# Side-chain swaps in a minibinder against a Tram-like protein

We began with a minibinder of 65 residues in three helices, and the prediction could not say with confidence where it sat on its target, a Tram-like protein, possibly a single domain of it.

Target sequence: MNNFNDYLQKHKLFLQIFDLSKLTRKKNLICHTTQNHLIFQYTGKTRFLLKDALNLKELSEKILSSEEKILILHTNAPLCSKAKNYLINEGFLIL

Starting binder: QQKAVLKYAKQVLNNAEDYSKEELKNLIEEIKKILEKQKFSPKIREMIKELLQILEFIAKQKQDQ

Backbone model:
């Protein structure tokens, strides 16, 4: 799905950078928030694995606690089918 | 439950490439009808409406058939 930039442009979302440095040492993961979204961008080139998906879900829970937001993963990297299925089942949109 | 409808909308969006324009429009209308018939918390309703806006945008980008 390559509609992430189109979605941002259509809705003119005001993205706020969420600083991940206190929660993870990953340098290839960028996080933005809006009122209703928690958006992760994986900027790495290596295949996104199930372990990465499990870590991403755990990270999202730490950020949101009990708050409800639309969870989004955006990446151009290869996405392992097990990782994709896990994130979709856990409520992520993969754009 | 309210979250089940939200999950359904997310599934439609995640699989949007597999639908024709007409199929996606029908799914969008189905979700809109559920939104009209059932009560939702303001936050869940807002989230479903945002997902519908994405779905409508994708449908508009698709070629007929």
């Amino acid at each position: 799905m390559n509609n992430f930039n189109d979605y941002l442009q259509k809705h003119k979302l005001f993205l706020q950078i969420f600083d991940l440095s206190k929660l993870t040492r990953k340098k290839n993961l960028i996080c933005h928030t809006t009122q209703n979204h928690l958006i992760f961008q994986y900027t790495g080139k290596t295949r996104f694995l199930l372990k990465d998906a499990l870590n991403l879900k755990e990270l999202s829970e730490k950020i949101l606690s009990s708050e409800e937001k639309i969870l989004i993963l955006h990446t151009n990297a290869p996405l392992c089918s097990k990782a994709k299925n896990y994130l979709i089942n856990e409520g992520f949109l993969i754009l | 439950q309210q979250k089940a409808v939200l999950k359904y909308a997310k599934q439609v969006l995640n699989n949007a490439e597999d639908y024709s324009k007409e199929e996606l429009k029908n799914l969008i209308e189905e979700i809109k009808k559920i939104l009209e018939k059932q009560k939702f918390s303001p936050k869940i309703r807002e989230m479903i409406k945002e997902l519908l806006q994405i779905l409508e945008f994708i449908a508009k980008q698709k070629q007929d058939q």

A script chose the swaps, making each mutant from the best design so far. Every structure and every verdict you will meet here came from computation, and nothing was measured at the bench.

## K3R and I58M

Our first mutant, K3R with I58M, was predicted to boost binding greatly. The binder now had a definite position: Arg3, in its first helix, formed a salt bridge with the target's Glu68, while Met58, in its third, grazed the target's Leu95. Arginine spreads its charge over a broad tip that suits a carboxylate, which may have helped anchor the binder, though either swap could have driven the gain. Both were carried forward.

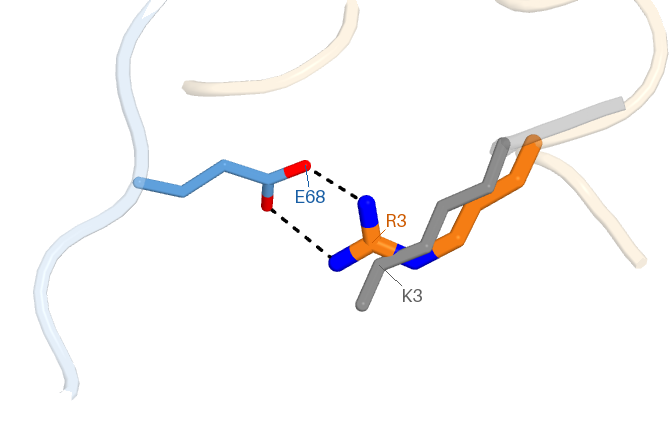
K3R beside the target's Glu68, with the old side chain in gray, the new one in orange and target residues in blue. Here and below, any dashes link polar atoms that lie close in one sampled model; the text goes by what most predictions agree on, which may be fewer bonds.

## R3D and L51Y

R3D with L51Y ranked far worse, and we kept neither. The binder's Arg3 had paired with the target's Glu68, and its Leu51 had rested against the target's Ile70; now the whole placement was uncertain. Aspartate would bring negative charge toward a glutamate, and tyrosine might crowd the isoleucine, but this mutant could not separate those explanations.

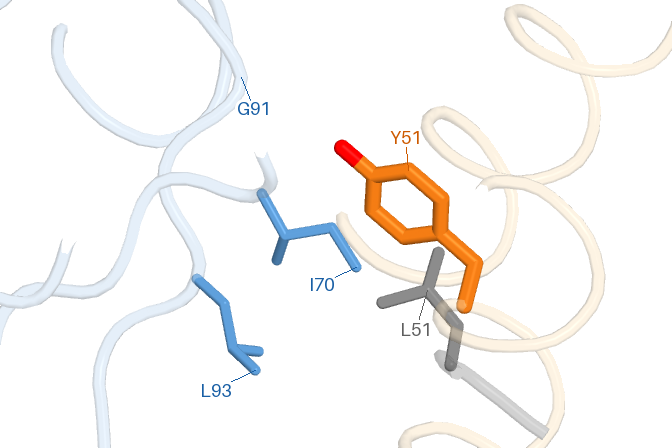
L51Y with the target's Ile70, Gly91 and Leu93.

## L51R

On its own, L51R was expected to make a much weaker binder, and it was dropped. The leucine in the third helix had met Ile70, on a target strand, but with arginine no reliable arrangement emerged. A long, charged side chain was probably a poor substitute at this hydrophobic spot.

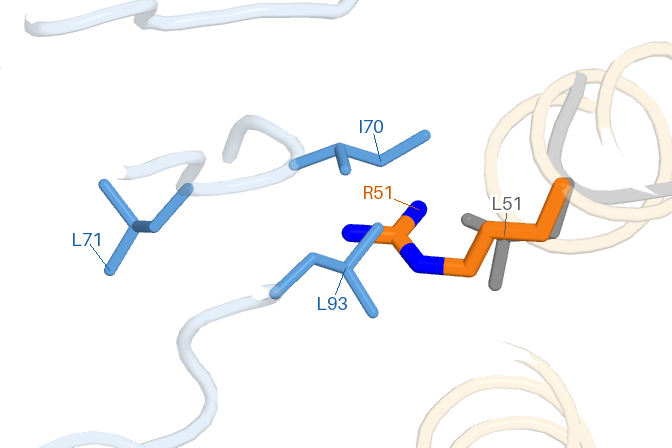
L51R, laid onto the earlier design's pose, with the target's Ile70, Leu71 and Leu93.

## L13Q and E46M

The swaps L13Q and E46M were predicted to impair binding severely. Before them, the binder's Leu13 touched the target's Leu93, and its Glu46 lay against the target's Asn36 and hydrogen-bonded to it. Afterward the binder had no settled position. One swap made a greasy contact polar and the other removed a good hydrogen-bond acceptor, so either was a plausible cause. Both were discarded.

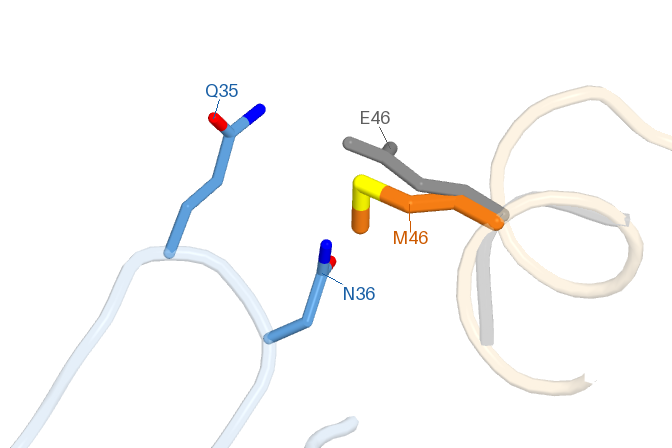
E46M, overlaid on the earlier design's pose, near the target's Gln35 and Asn36.

## Q53S and I54A

With Q53S and I54A, the ranking stayed about level. The binder's Gln53 had brushed Tyr7 on a target helix, and serine brushed both Tyr7 and His11. Next door, Ile54 had reached the target's Phe4 and Tyr7, whereas alanine kept only Tyr7. This stretch apparently tolerated smaller side chains, but the best design so far stayed in place.

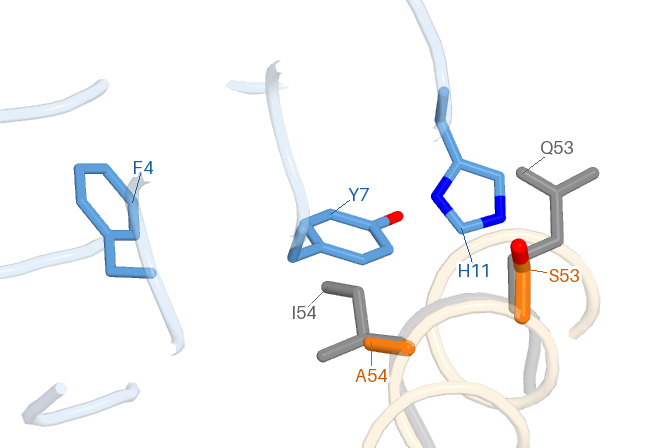
I54A and Q53S with the target's Phe4, Tyr7 and His11.

## K10R and E46S

Combining K10R with E46S gave a mutant that ranked far worse. The binder's Lys10 had hydrogen-bonded to the backbone of the target's Gly91 and leaned on Leu93; arginine touched both without that bond. Ser46 kept the glutamate's hydrogen bond to the target's Asn36 but lost its packing, perhaps through being shorter. Those modest changes did not readily explain so large a drop, and neither swap was retained.

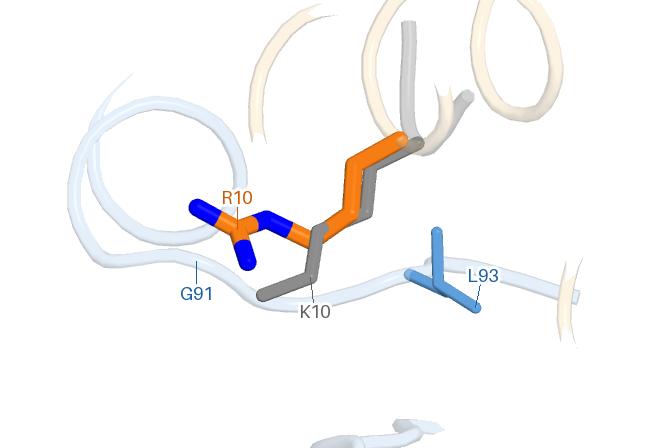
K10R beside the target's Gly91 and Leu93.

## E46Q and M47F

Next came E46Q and M47F, predicted to weaken binding sharply. The binder's Glu46 had engaged the target's Asn36, and Met47 had nestled against the target's Glu68 and Ile70. The mutant could not be placed reliably and was set aside. A rigid ring may not have fitted where flexible methionine did, although the lost charge at position 46 could also have mattered.

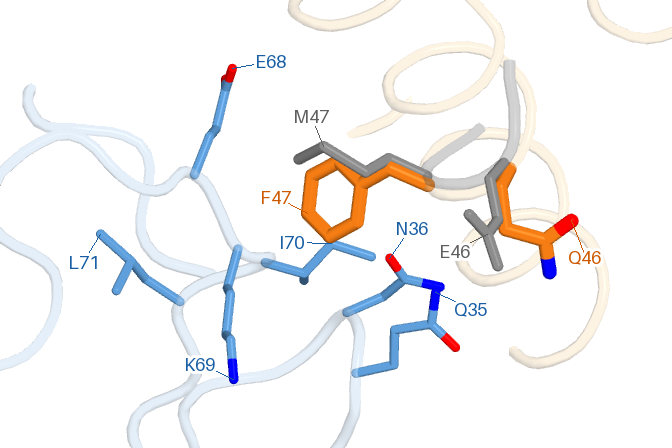
M47F and E46Q, laid onto the earlier design's pose, with the target's Gln35, Asn36 and Glu68 through Leu71.

## L13F and E50L

A far weaker binder was expected from L13F and E50L. The binder's Leu13 had met the target's Leu93, while Glu50 had stretched across the target's Asn36, His37 and Ile70. With the swaps, the docking became uncertain. Phenylalanine may have been too bulky, or leucine ill suited to a partly polar patch. We carried neither forward.

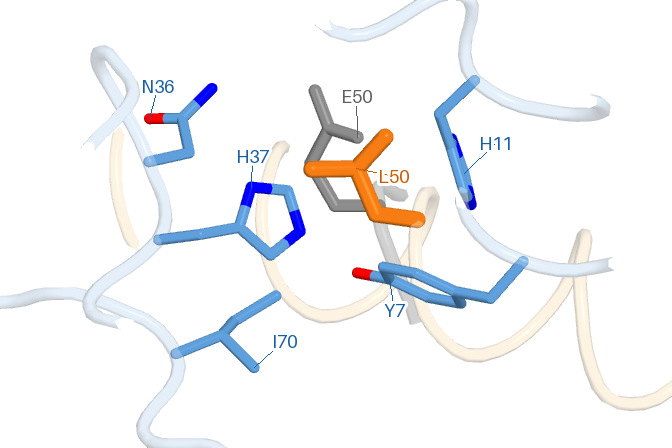
E50L among the target's Tyr7, His11, Asn36, His37 and Ile70.

## N14Y and E46L

N14Y together with E46L was predicted to diminish binding greatly, and both were dropped. Look at what the binder's Asn14 had been doing: it sat against the target's Ile88 and Leu93 and hydrogen-bonded to the backbone of Phe92 and Ile94. A small amide can both donate and accept along a strand's edge, a geometry tyrosine cannot copy. Leucine at 46, meanwhile, could not replace glutamate's hydrogen bond to the target's Asn36. No trustworthy pose remained, and either loss might have been responsible.

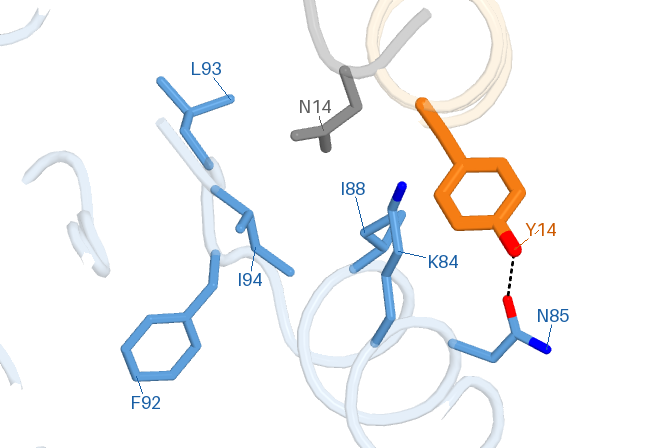
N14Y with the target's Lys84, Asn85, Ile88 and Phe92 through Ile94.

## K43E and E50D

The mutant carrying K43E and E50D ranked far worse and was not kept. The binder's Lys43 had hydrogen-bonded to the target's Asn36 and the backbone of Glu68, but glutamate made no lasting contact. Asp50 hydrogen-bonded to the target's Asn36 and still touched His37, yet lost the longer glutamate's contact with Ile70. The binder's unchanged Glu46 also let go of Asn36. Replacing a hydrogen-bond donor with an acid near Glu68 may have unsettled the whole cluster, with the shorter residue at 50 possibly contributing.

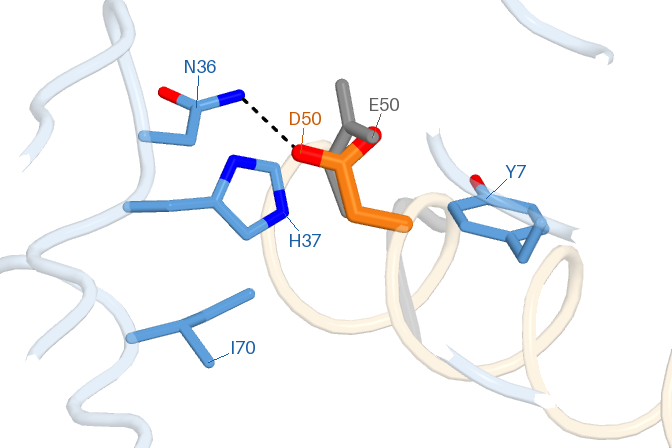
E50D with the target's Tyr7, Asn36, His37 and Ile70.

## F57M and Q61K

F57M and Q61K were predicted to impair binding. The binder's Phe57 had covered Asp6, Tyr7 and Lys10 on the target's helix, and methionine kept only Asp6 and Tyr7. Position 61 traded its contact with the target's Asn3 for a salt bridge with Asp6, while the binder's Met58 picked up Asn3. Notice that a new salt bridge did not guarantee a gain; losing the broad aromatic face may have cost more. The pair was discarded.

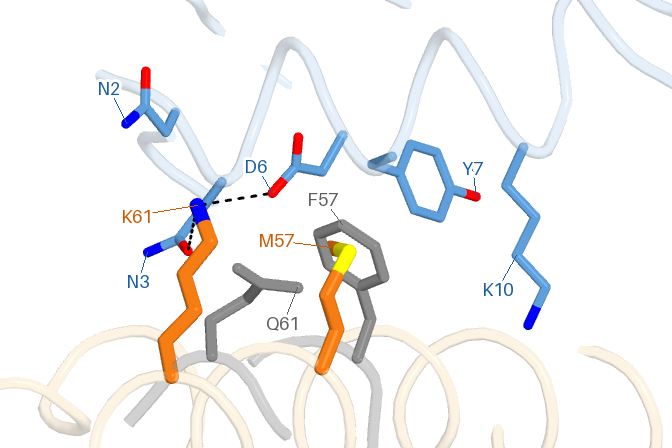
F57M and Q61K with the target's Asn2, Asn3, Asp6, Tyr7 and Lys10.

## E36R

The single swap E36R left predicted binding essentially unchanged. This position lay in the binder's second helix, where neither glutamate nor arginine held a persistent contact with the target. That was presumably why reversing the charge mattered so little, and we stayed with glutamate.

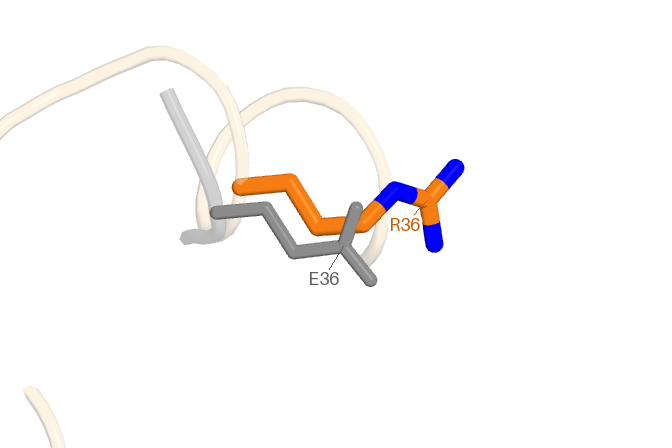
E36R, with no target residue close enough to be drawn.

## K10I and E46Q

K10I paired with E46Q was expected to be a weaker binder, so neither was adopted. The binder's Ile10 touched the target's Gly91 and Leu93, but could not make lysine's backbone hydrogen bond. Gln46 only skimmed the target's Asn36, which the binder's Met47 now contacted. Since a pose survived here with E46Q, the phenylalanine at 47 became the likelier suspect in the earlier mutant that contained both.

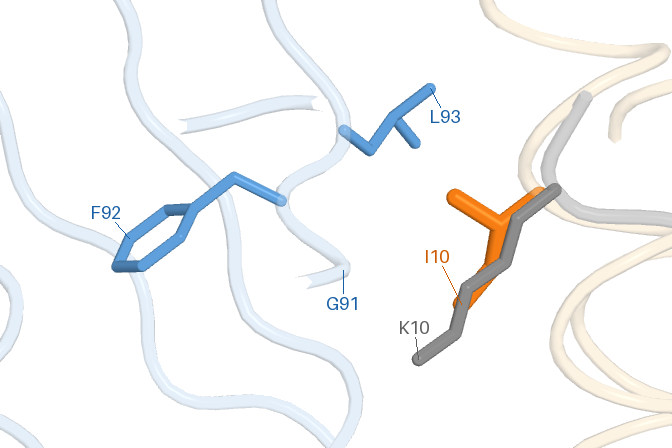
K10I beside the target's Gly91, Phe92 and Leu93.

## L51Y and F57M

When L51Y was joined with F57M, the design ranked far worse. The binder's Leu51 had contacted the target's Ile70, and Phe57 the target's Asp6, Tyr7 and Lys10, but this mutant found no dependable position. F57M had previously appeared in a mutant that kept its pose, which pointed tentatively toward the tyrosine. Both swaps were left behind.

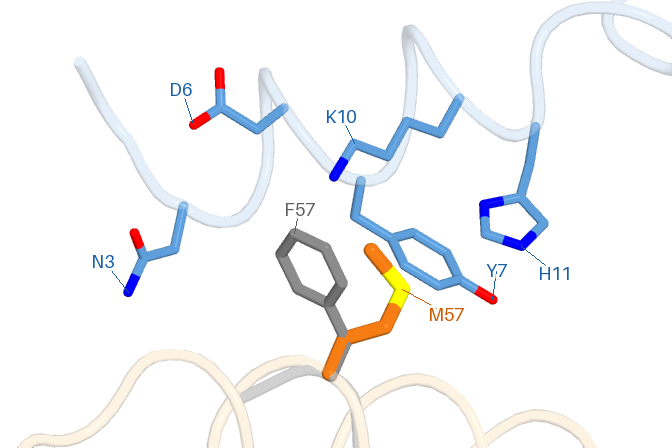
F57M, overlaid on the earlier design's pose, with the target's Asn3, Asp6, Tyr7, Lys10 and His11.

## L51Y

L51Y alone was predicted to weaken binding drastically, and it too was dropped. Giving up the leucine that met the target's Ile70 was enough to leave the placement unresolved, so the earlier mutants containing L51Y told us little about R3D or F57M. Tyrosine and arginine are both larger and more polar than leucine, suggesting that this site needed something compact and hydrophobic.

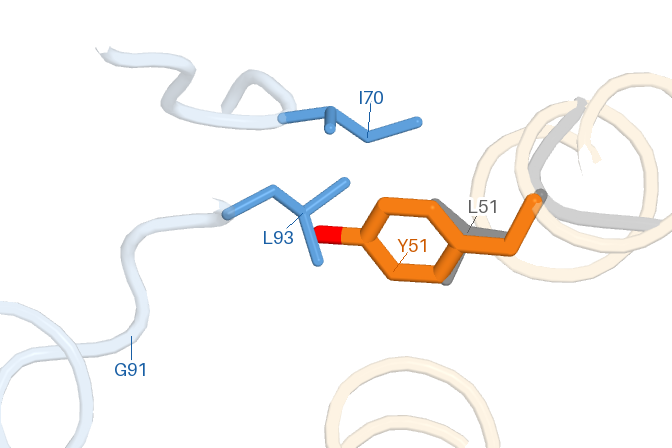
L51Y, laid onto the earlier design's pose, with the target's Ile70, Gly91 and Leu93.

## M47L

The swap M47L was predicted to improve binding, and this mutant became the best design so far. Leucine kept methionine's contacts with the target's Glu68 and Ile70 and added Asn36. Further along the binder's third helix, Glu50 gained a hydrogen bond to the target's Asn36, Phe57 reached the target's His11, and Met58 met the target's Met1. A shorter, branched side chain may have let the whole helix sit more snugly.

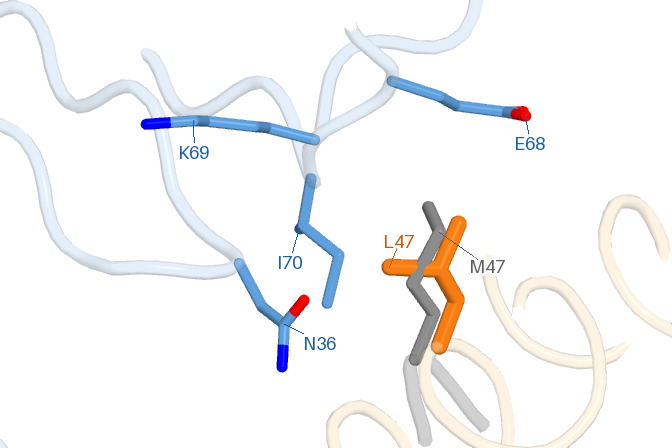
M47L with the target's Asn36, Glu68, Lys69 and Ile70.

## L13V and K43R

L13V with K43R ranked better, and both were carried forward. The binder's Val13 preserved leucine's contact with the target's Leu93. Arg43 no longer lay against the target's Glu68 as lysine had, but kept the hydrogen bonds to its backbone and to Asn36, and added another to the backbone of Gln35. Elsewhere, the binder's Glu50 hydrogen-bonded to the target's His37, and Leu51 reached the target's Leu93. Arginine's extra donors could suit these loops, and valine could allow a closer approach, but their contributions were not separated.

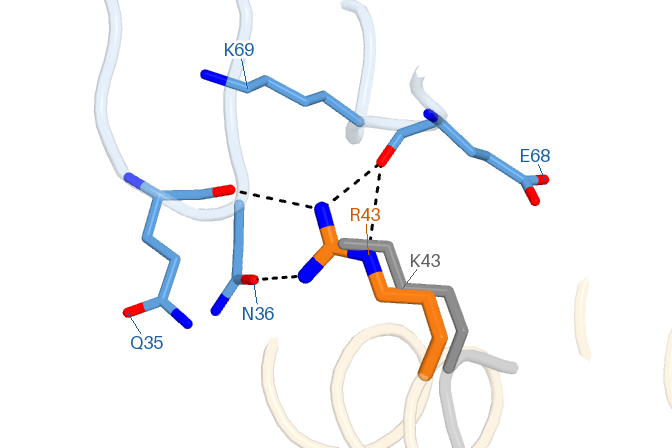
K43R with the target's Gln35, Asn36, Glu68 and Lys69.

## K10Y and I44P

K10Y and I44P were expected to produce a much weaker binder, and neither was kept. By this stage the binder's Lys10 simply lay against the target's Gly91 and Leu93; tyrosine kept those contacts and added Ile70. The binder's Ile44 had just grazed the target's Glu68, and proline lost that touch. The contacts hardly explained the drop. Proline, lacking a backbone NH, may have disturbed the third helix beside Arg43, though the tyrosine could not be cleared.

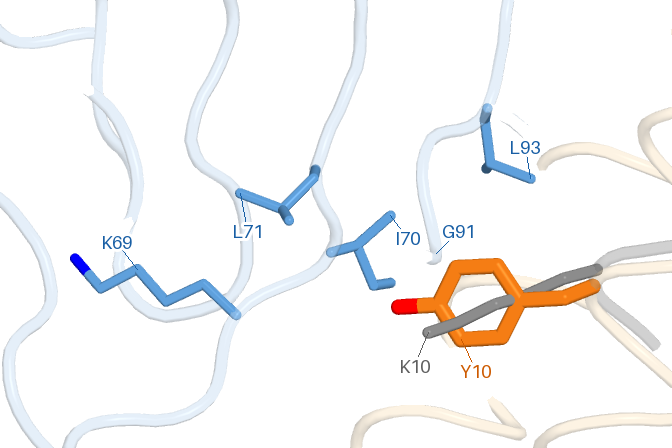
K10Y with the target's Lys69, Ile70, Leu71, Gly91 and Leu93.

## The final design

The best design overall carried K3R, L13V, K43R, M47L and I58M. It ranked far better than the start and had a confidently predicted interface, built from its first and third helices.

Final binder: QQRAVLKYAKQVVNNAEDYSKEELKNLIEEIKKILEKQKFSPRIRELIKELLQILEFMAKQKQDQ

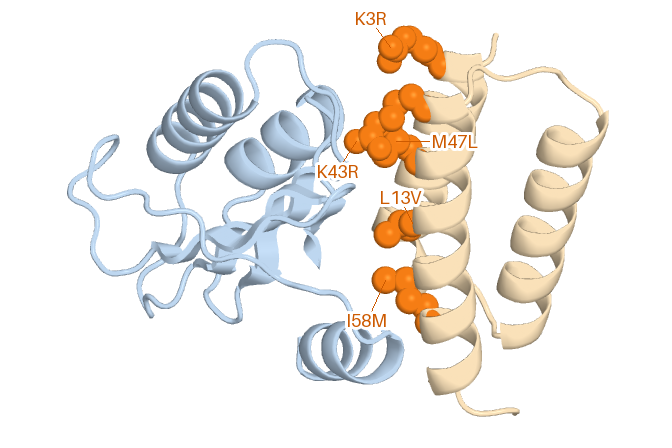
The whole final complex, with the target in pale blue, the binder in pale orange and the side chains that differ from the start as orange spheres.

## What this target wants

The predictions favored compact aliphatic side chains over the target's Ile70 and Leu93: leucine at binder positions 47 and 51, which had the most direct evidence, and valine at 13. Around them, the support came from paired swaps and contacts. The binder's Arg3 met the target's Glu68, its Lys10 lay over Gly91 and Leu93, and its Asn14 hydrogen-bonded to the backbone at Phe92 and Ile94.

Around the target's Gln35, Asn36 and His37, the predictions favored long polar side chains, with arginine at binder position 43 and glutamates at 46 and 50. Along the target's N-terminal helix, they favored a broad aromatic face at 57, accompanied by the binder's Met58 and Gln61. Binder positions 36, 53 and 54 appeared more forgiving.

The clearest thing to avoid was a large polar or charged residue at binder position 51. More tentatively, the predictions argued against aromatic rings at 10, 13, 14 or 47, an acid at 43, proline at 44, and replacing either glutamate at 46 or 50.